# A minibinder against cytochrome C from Campylobacterota

The target, cytochrome C: MKKVIGAVALSLLISMSIPTNSMAGVKKGQRLYKKHFYKKCKFSGVMFARNHLQAEWEEIYETGKFPQEAKNICPNLAIETIKEEWWKEIYAYAVKYAKDGVPPNGCND

The starting minibinder: SEEDVREVIAIFAATVRRNPRMDFEDLMAGIARRIRRLGLDIDRIIRLADKVYVKYAPDSDADDDD

Modelled complex:
């Protein structure tokens, strides 16, 4: 009697839900701007976002400079009080409404 | 023209006064077609509209969380 049995490898297909955060990130970024930036900056998030082209915002974010650039645009902002996970959503908002981005007219509908 | 700019901003201002809690982006949507048809400078309109928005909707950060 042999107990050496090659176990059939259970090919477990791990279905990972792909998060579709781009629209949710922009809307959360909009709320985060209103809650944490607007009072300090005294201008709308569209004014904040239009300080750069989309490609410039992407480079700023990719190089880890987004919080510093936000402070440059809004000196009264206390960037150290902003949670790390919030910056990506504020960034998504800024990219959407960047200088060459979607105008604040809702035409993408 | 300057007259067209003033007209668009007056419409925006009236809308903000009626809807002080509406998001700036949504308020801008209300004048967007006019901006495009008249060929107005979008950057200038945004700057003027922002000043109006801040004037009539100060502290609109609201109690909304997130």
């Amino acid at each position: 009697m042999k107990k050496v049995i090659g176990a059939v490898a259970l090919s477990l297909l791990i279905s990972m839900s792909i998060p579709t955060n781009s629209m949710a990130g922009v809307k959360k970024g909009q709320r985060l701007y209103k809650k944490h930036f607007y009072k300090k900056c005294k201008f709308s998030g569209v004014m904040f976002a239009r300080n750069h082209l989309q490609a410039e915002w992407e480079e700023i974010y990719e190089t880890g400079k987004f919080p510093q650039e936000a402070k440059n645009i809004c000196p009264n902002l206390a960037i150290e009080t902003i949670k790390e996970e919030w910056w990506k959503e504020i960034y998504a908002y800024a990219v959407k409404y960047a200088k060459d981005g979607v105008p604040p007219n809702g035409c993408n509908d | 023209s300057e007259e067209d700019v003033r007209e668009v901003i007056a419409i925006f201002a009236a809308t903000v006064r009626r809807n002080p809690r509406m998001d700036f982006e949504d308020l801008m949507a209300g004048i967007a077609r006019r901006i495009r048809r008249l060929g107005l400078d979008i950057d200038r309109i945004i700057r003027l509209a922002d000043k109006v928005y801040v004037k009539y909707a100060p502290d609109s950060d609201a109690d909304d969380d997130d």

Every structure and effect described here came from a computed prediction of the interface, and none was measured.

## Around the target's Y38 and S44

We began with Y53I/A57F. The binder's Y53, in helix 3, rested against the target's Y38, which loop residue A57 only grazed. Against the target, this candidate was predicted to perform far worse than the parent sequence. It could not be placed reliably. Losing the tyrosine ring or crowding Y38 with phenylalanine might have been responsible.

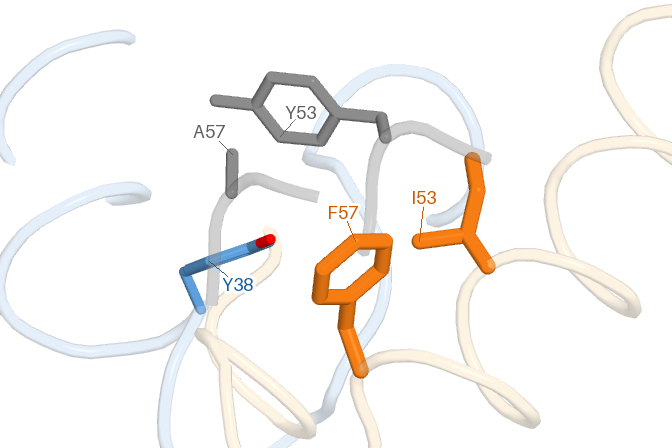
Y53I/A57F laid onto the parent's pose near the target's Y38, with old side chains gray, new ones orange and target residues blue. These views use one predicted model apiece and draw its polar contacts as dashes; the discussion ignores those that don't recur across predictions.

Next came D50K. This helix 3 aspartate lay against the target's F43 and M47 and hydrogen-bonded to S44, including its backbone. The predicted verdict was strongly destabilizing for binding, with no dependable pose. Lysine is longer and cannot accept hydrogen bonds through its side chain, so it probably could not serve S44 as aspartate had.

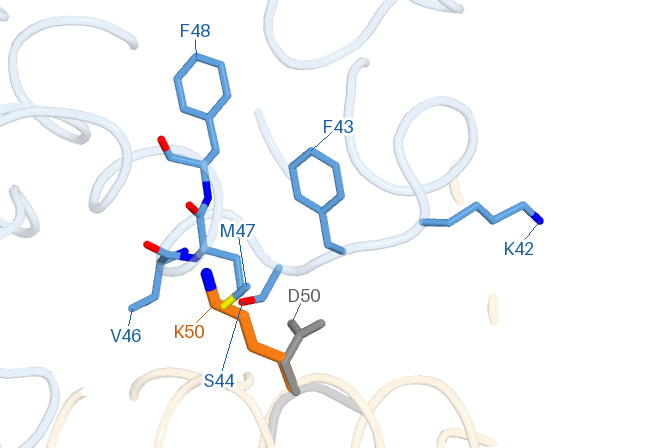
D50K laid onto the parent's pose, beside the target's F43, S44 and M47.

In F24E/D61S, the binder's F24, in helix 2, had covered the target's S44 and V46, while D61, in the tail, had a salt bridge to the target's K39. With the parent sequence as the baseline, the pair lowered predicted affinity. The docking became uncertain, plausibly because a charge now faced a valine, the salt bridge was gone, or both.

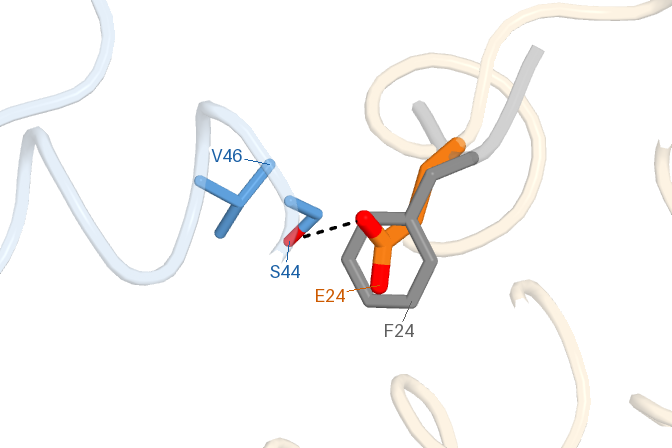
F24E beside the target's S44 and V46.

## The binder's tail and helix 3

Then we had D59N, at a tail aspartate that leaned on the target's K39. This variant was predicted to perform better than the parent sequence and replaced it. N59 kept the contact and added a hydrogen bond to K39. Notice that an opposite charge was not required here: the neutral amide apparently found a better geometry.

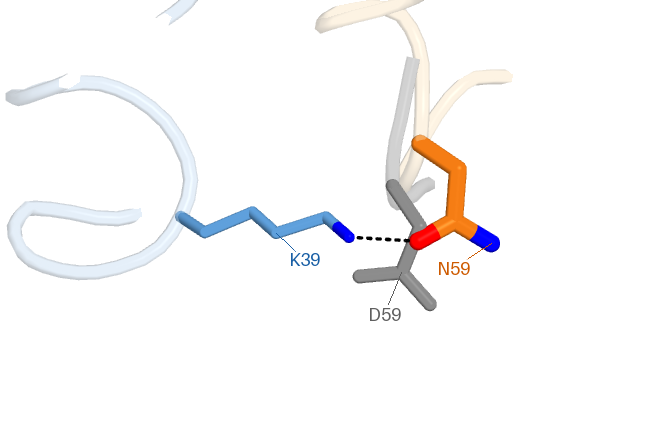
D59N beside the target's K39.

L38N/I42L changed the binder's L38, in helix 2, which had no lasting target contact, and I42, in helix 3, which brushed the target's R50. The prediction called this stabilizing for binding, and both substitutions were carried forward. N38 stayed clear of the target, L42 skimmed the target's P103, and the binder's R21 gained a backbone hydrogen bond to the target's K34. Perhaps the binder had settled differently, but these contacts explained little.

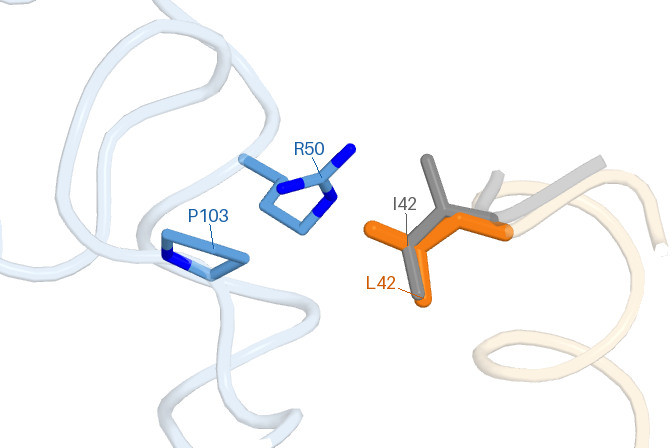
I42L near the target's R50 and P103.

D50Y returned to the aspartate that held the target's S44 between F43 and M47. Relative to the parent sequence, predicted affinity fell sharply. No trustworthy complex emerged. Tyrosine can form hydrogen bonds, but its ring was probably too large to reproduce the aspartate's fit.

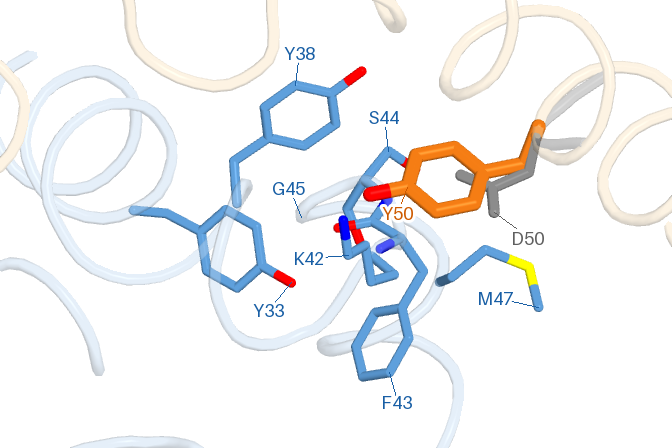
D50Y laid onto the parent's pose, among the target's Y38, F43, S44 and M47.

## The helices and the target's C-terminal loop

Now consider E25R/A29G/D66Q. In the binder's helix 2, E25 hydrogen-bonded to the target's Q30 and Y93 and lay along V46 and Y97, while A29 lightly met the target's P104 and N105. The binder's last residue, D66, had no steady partner. This candidate was predicted to outperform the parent sequence and took its place.

R25 kept V46 and Y97 and hydrogen-bonded to the P103 backbone and to N105, including a link between backbones. G29 only grazed N105. The binder's A32 shifted from N105 to the target's G106 and C107, and its R36 bonded to the G106 backbone, while its R21 and S60 lost backbone bonds to the target's K34. A closer grip on the C-terminal loop was the likely benefit, though no single substitution could be credited.

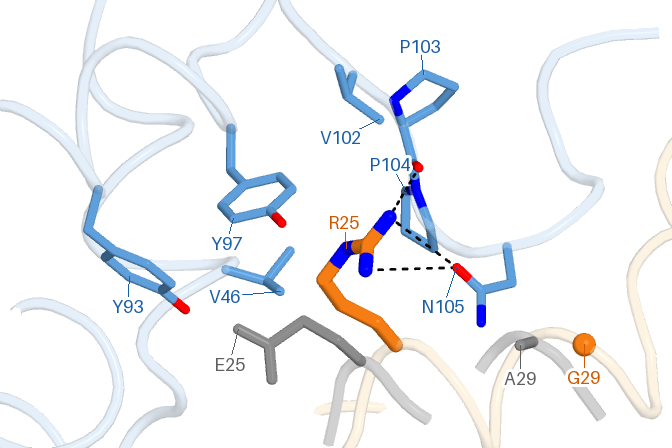
E25R/A29G near the target's V46, Y93, Y97 and P103 to N105.

R25M/P58W replaced that arginine, with its bonds to the target's P103 and N105, and a tail proline that skimmed the target's Y38 and K39. The computed verdict was heavily destabilizing for binding. The pose was left unresolved. Methionine lacks arginine's hydrogen-bond donors, but the bulky tryptophan could also have been at fault.

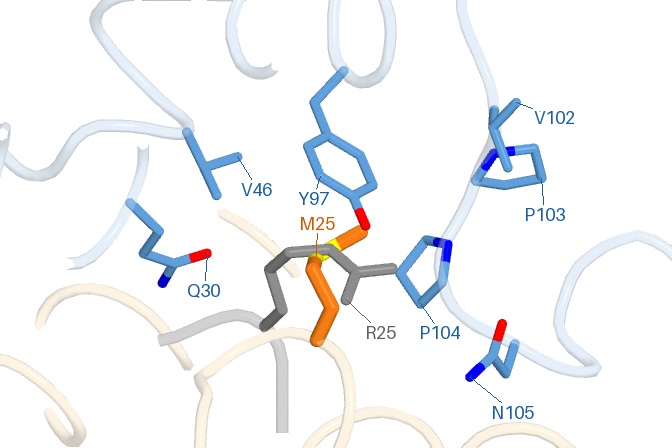
R25M near the target's V46, Y97, P103 and N105.

In I35M/D50E, the binder's I35, in helix 2, had just reached the target's C107, and D50 still held the target's S44. From the parent sequence's baseline, predicted affinity dropped steeply, and no reliable placement was found. Glutamate kept the charge but added length, so reach may have mattered, although I35M clouded that reading.

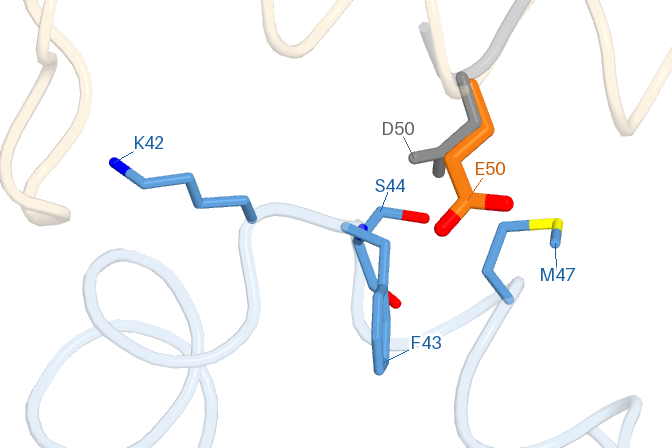
D50E laid onto the parent's pose, beside the target's F43, S44 and M47.

D26E/A32R altered two helix 2 residues: D26, hydrogen-bonded to the target's N105, and A32, nestled against its G106 and C107. The variant was predicted to perform far worse than the parent sequence. Its docking was unclear. Both substitutions lengthened side chains facing the target's loop and may have pushed it away.

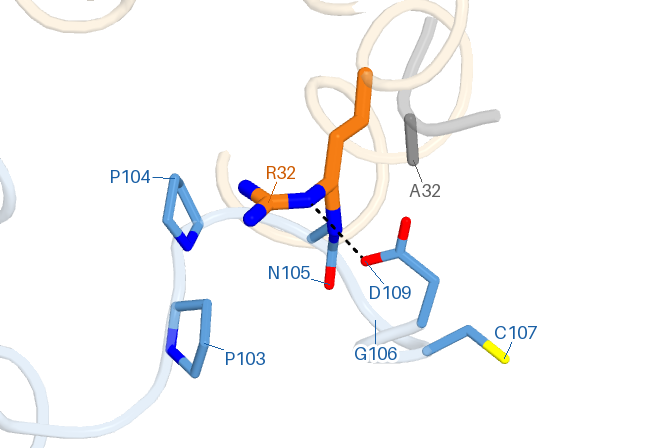
A32R beside the target's P103 to C107 and D109.

A32R/R47Q paired the same substitution opposite G106 and C107 with one at helix 3's R47, which touched the target's M47. The predicted effect was severely destabilizing for binding. R32 kept G106 and formed a salt bridge with the target's D109, but lost C107, and the binder's R36 lost its bond to G106. Q47 still met M47, now joined by the binder's I46. So a new salt bridge guaranteed nothing. Both A32R candidates suggested limited room here, though neither isolated the substitution.

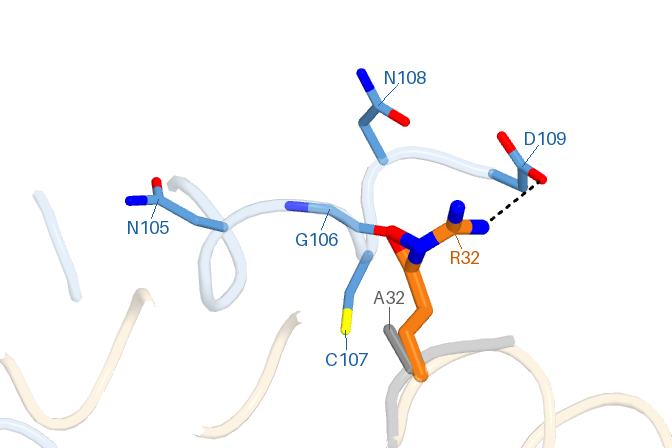
A32R beside the target's G106, C107 and D109.

T15I changed a helix 1 threonine with no persistent target contact. Compared with the parent sequence, it greatly lowered predicted affinity and left no credible pose. The contacts did not explain this; an effect on the binder's own fold was one possibility.

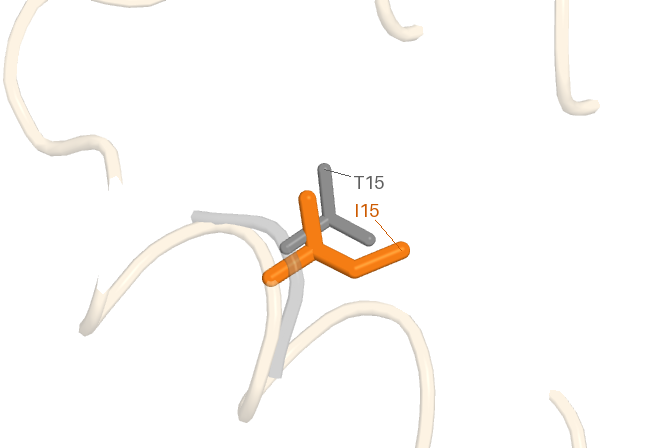
T15I laid onto the parent's pose, with no target residue close enough to be drawn.

## The binder's loops and the target's lysines

D61E lengthened a tail aspartate that by then rested on the target's K34. The candidate was predicted to perform on par with the parent sequence, which stayed in place. E61 touched both K34 and the target's Y38, so the site seemed to tolerate extra length without rewarding it.

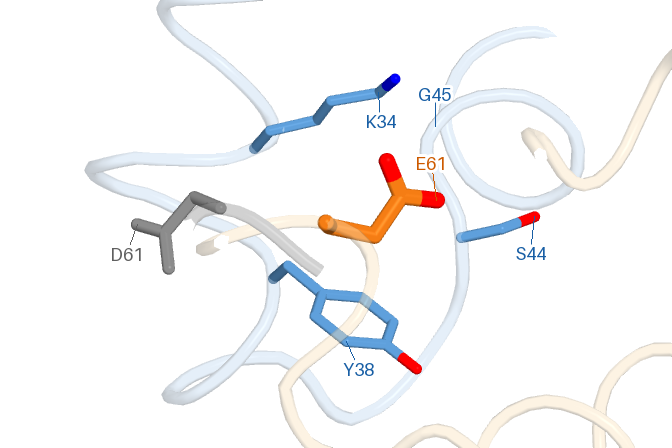
D61E near the target's K34 and Y38, with the old binder laid onto the new pose.

F24V/N59E changed the binder's ring over the target's S44 and V46, and the amide bonded to the target's K39. The modelled verdict was strongly destabilizing for binding, and the complex was poorly defined. Valine may have covered too little surface, or glutamate may have missed the asparagine's geometry.

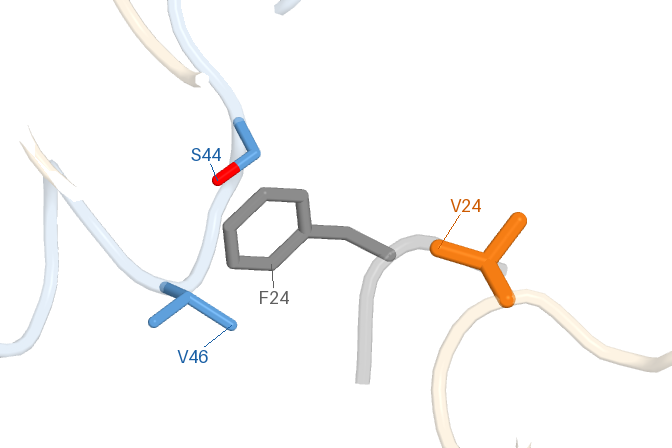
F24V laid onto the parent's pose, beside the target's S44 and V46.

In D23N/D64E, the binder's loop residue D23 had a hydrogen bond to the target's Q30 and a salt bridge to its K34, while D64 had no regular partner. Taking the parent sequence as the baseline, predicted affinity went down. N23 merely brushed Q30, and E64 remained unengaged. Here, unlike at position 59, the charge probably mattered.

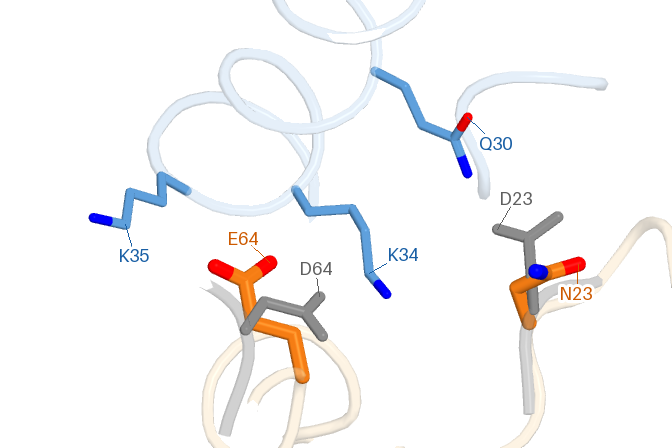
D23N/D64E with the target's Q30, K34 and K35.

D26H/D61W replaced the binder's aspartates at the target's N105 and K34, respectively. This variant was predicted to fare far worse than the parent sequence. It had no convincing pose. Either ring might have been too bulky, and removing negative charge may have hurt against this lysine-rich target.

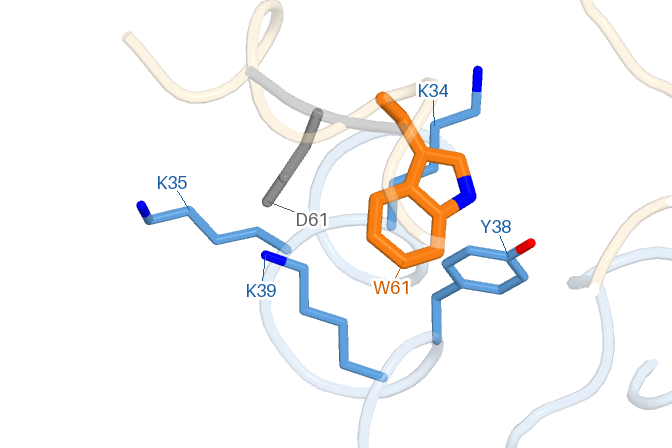
D61W laid onto the parent's pose, among the target's K34, K35, Y38 and K39.

## Helix 2 and the tail

R25G/P58D removed the binder's arginine spanning the target's V46, Y97, P103 and N105, and changed the proline at the edge of its Y38 and K39. The prediction was markedly destabilizing for binding. G25 only skimmed V46 and Y97, and D58 found no steady partner. The binder's A32 lost the target's G106 and C107, and its D23 lost the K34 salt bridge, despite new contacts from the binder's R21, D23 and I46. Arginine looked like an anchor, but both candidates that replaced it also changed P58.

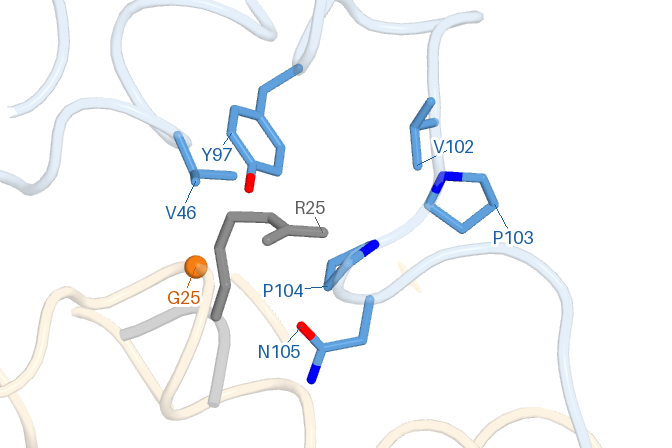
R25G near the target's V46, Y97, P103 and N105.

R36S/S60A changed helix 2's R36, bonded to the target's G106 backbone, and the tail's S60, which lay against the target's Y38. With the parent sequence as the baseline, the pair raised predicted affinity and was kept. S36 made no lasting contact, A60 stayed on Y38, and the binder's D61 gained contact with the target's K39. The G106 bond was evidently dispensable, and alanine may have suited the aromatic ring better, but the two effects were not separated.

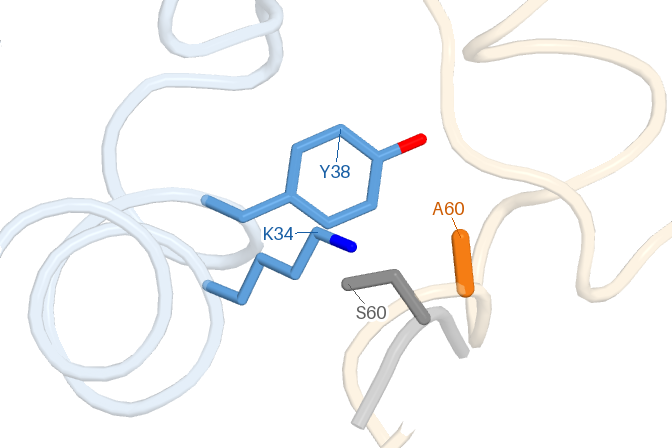
S60A near the target's K34 and Y38.

## The whole interface

That candidate was the best overall, with a confidently modelled interface and far better predicted binding than the start. It carried E25R/A29G/R36S/L38N/I42L/D59N/S60A/D66Q.

The final sequence: SEEDVREVIAIFAATVRRNPRMDFRDLMGGIARRISRNGLDLDRIIRLADKVYVKYAPNADADDDQ

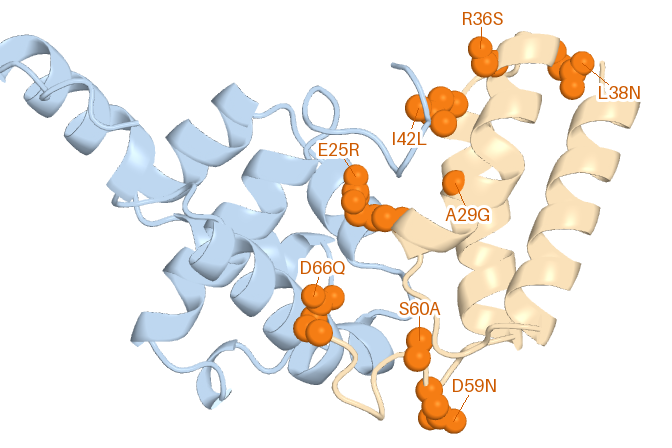
The final complex, with the target pale blue, the binder pale orange and side chains that differ from the start as orange spheres.

So what did this target want? The predictions favored a short acceptor, aspartate, at binder position 50, bonded to the target's S44 between F43 and M47. They favored asparagine at 59 for the target's K39, and an acid at 23 for its Q30 and K34. Mostly on evidence from combined substitutions, they also favored arginine at 25, aspartate at 26 and a small residue at 32 along the target's P103 to C107 loop. The same qualified support went to aromatic rings at 24, over the target's V46, and at 53, against its Y38, with alanine nearby at 60. Either acid served at 61.

The predictions argued against longer or bulkier side chains at binder position 50 and probably 32, against large rings in the tail, which appeared only in paired substitutions, and against isoleucine at 15, even though that position lay away from the target.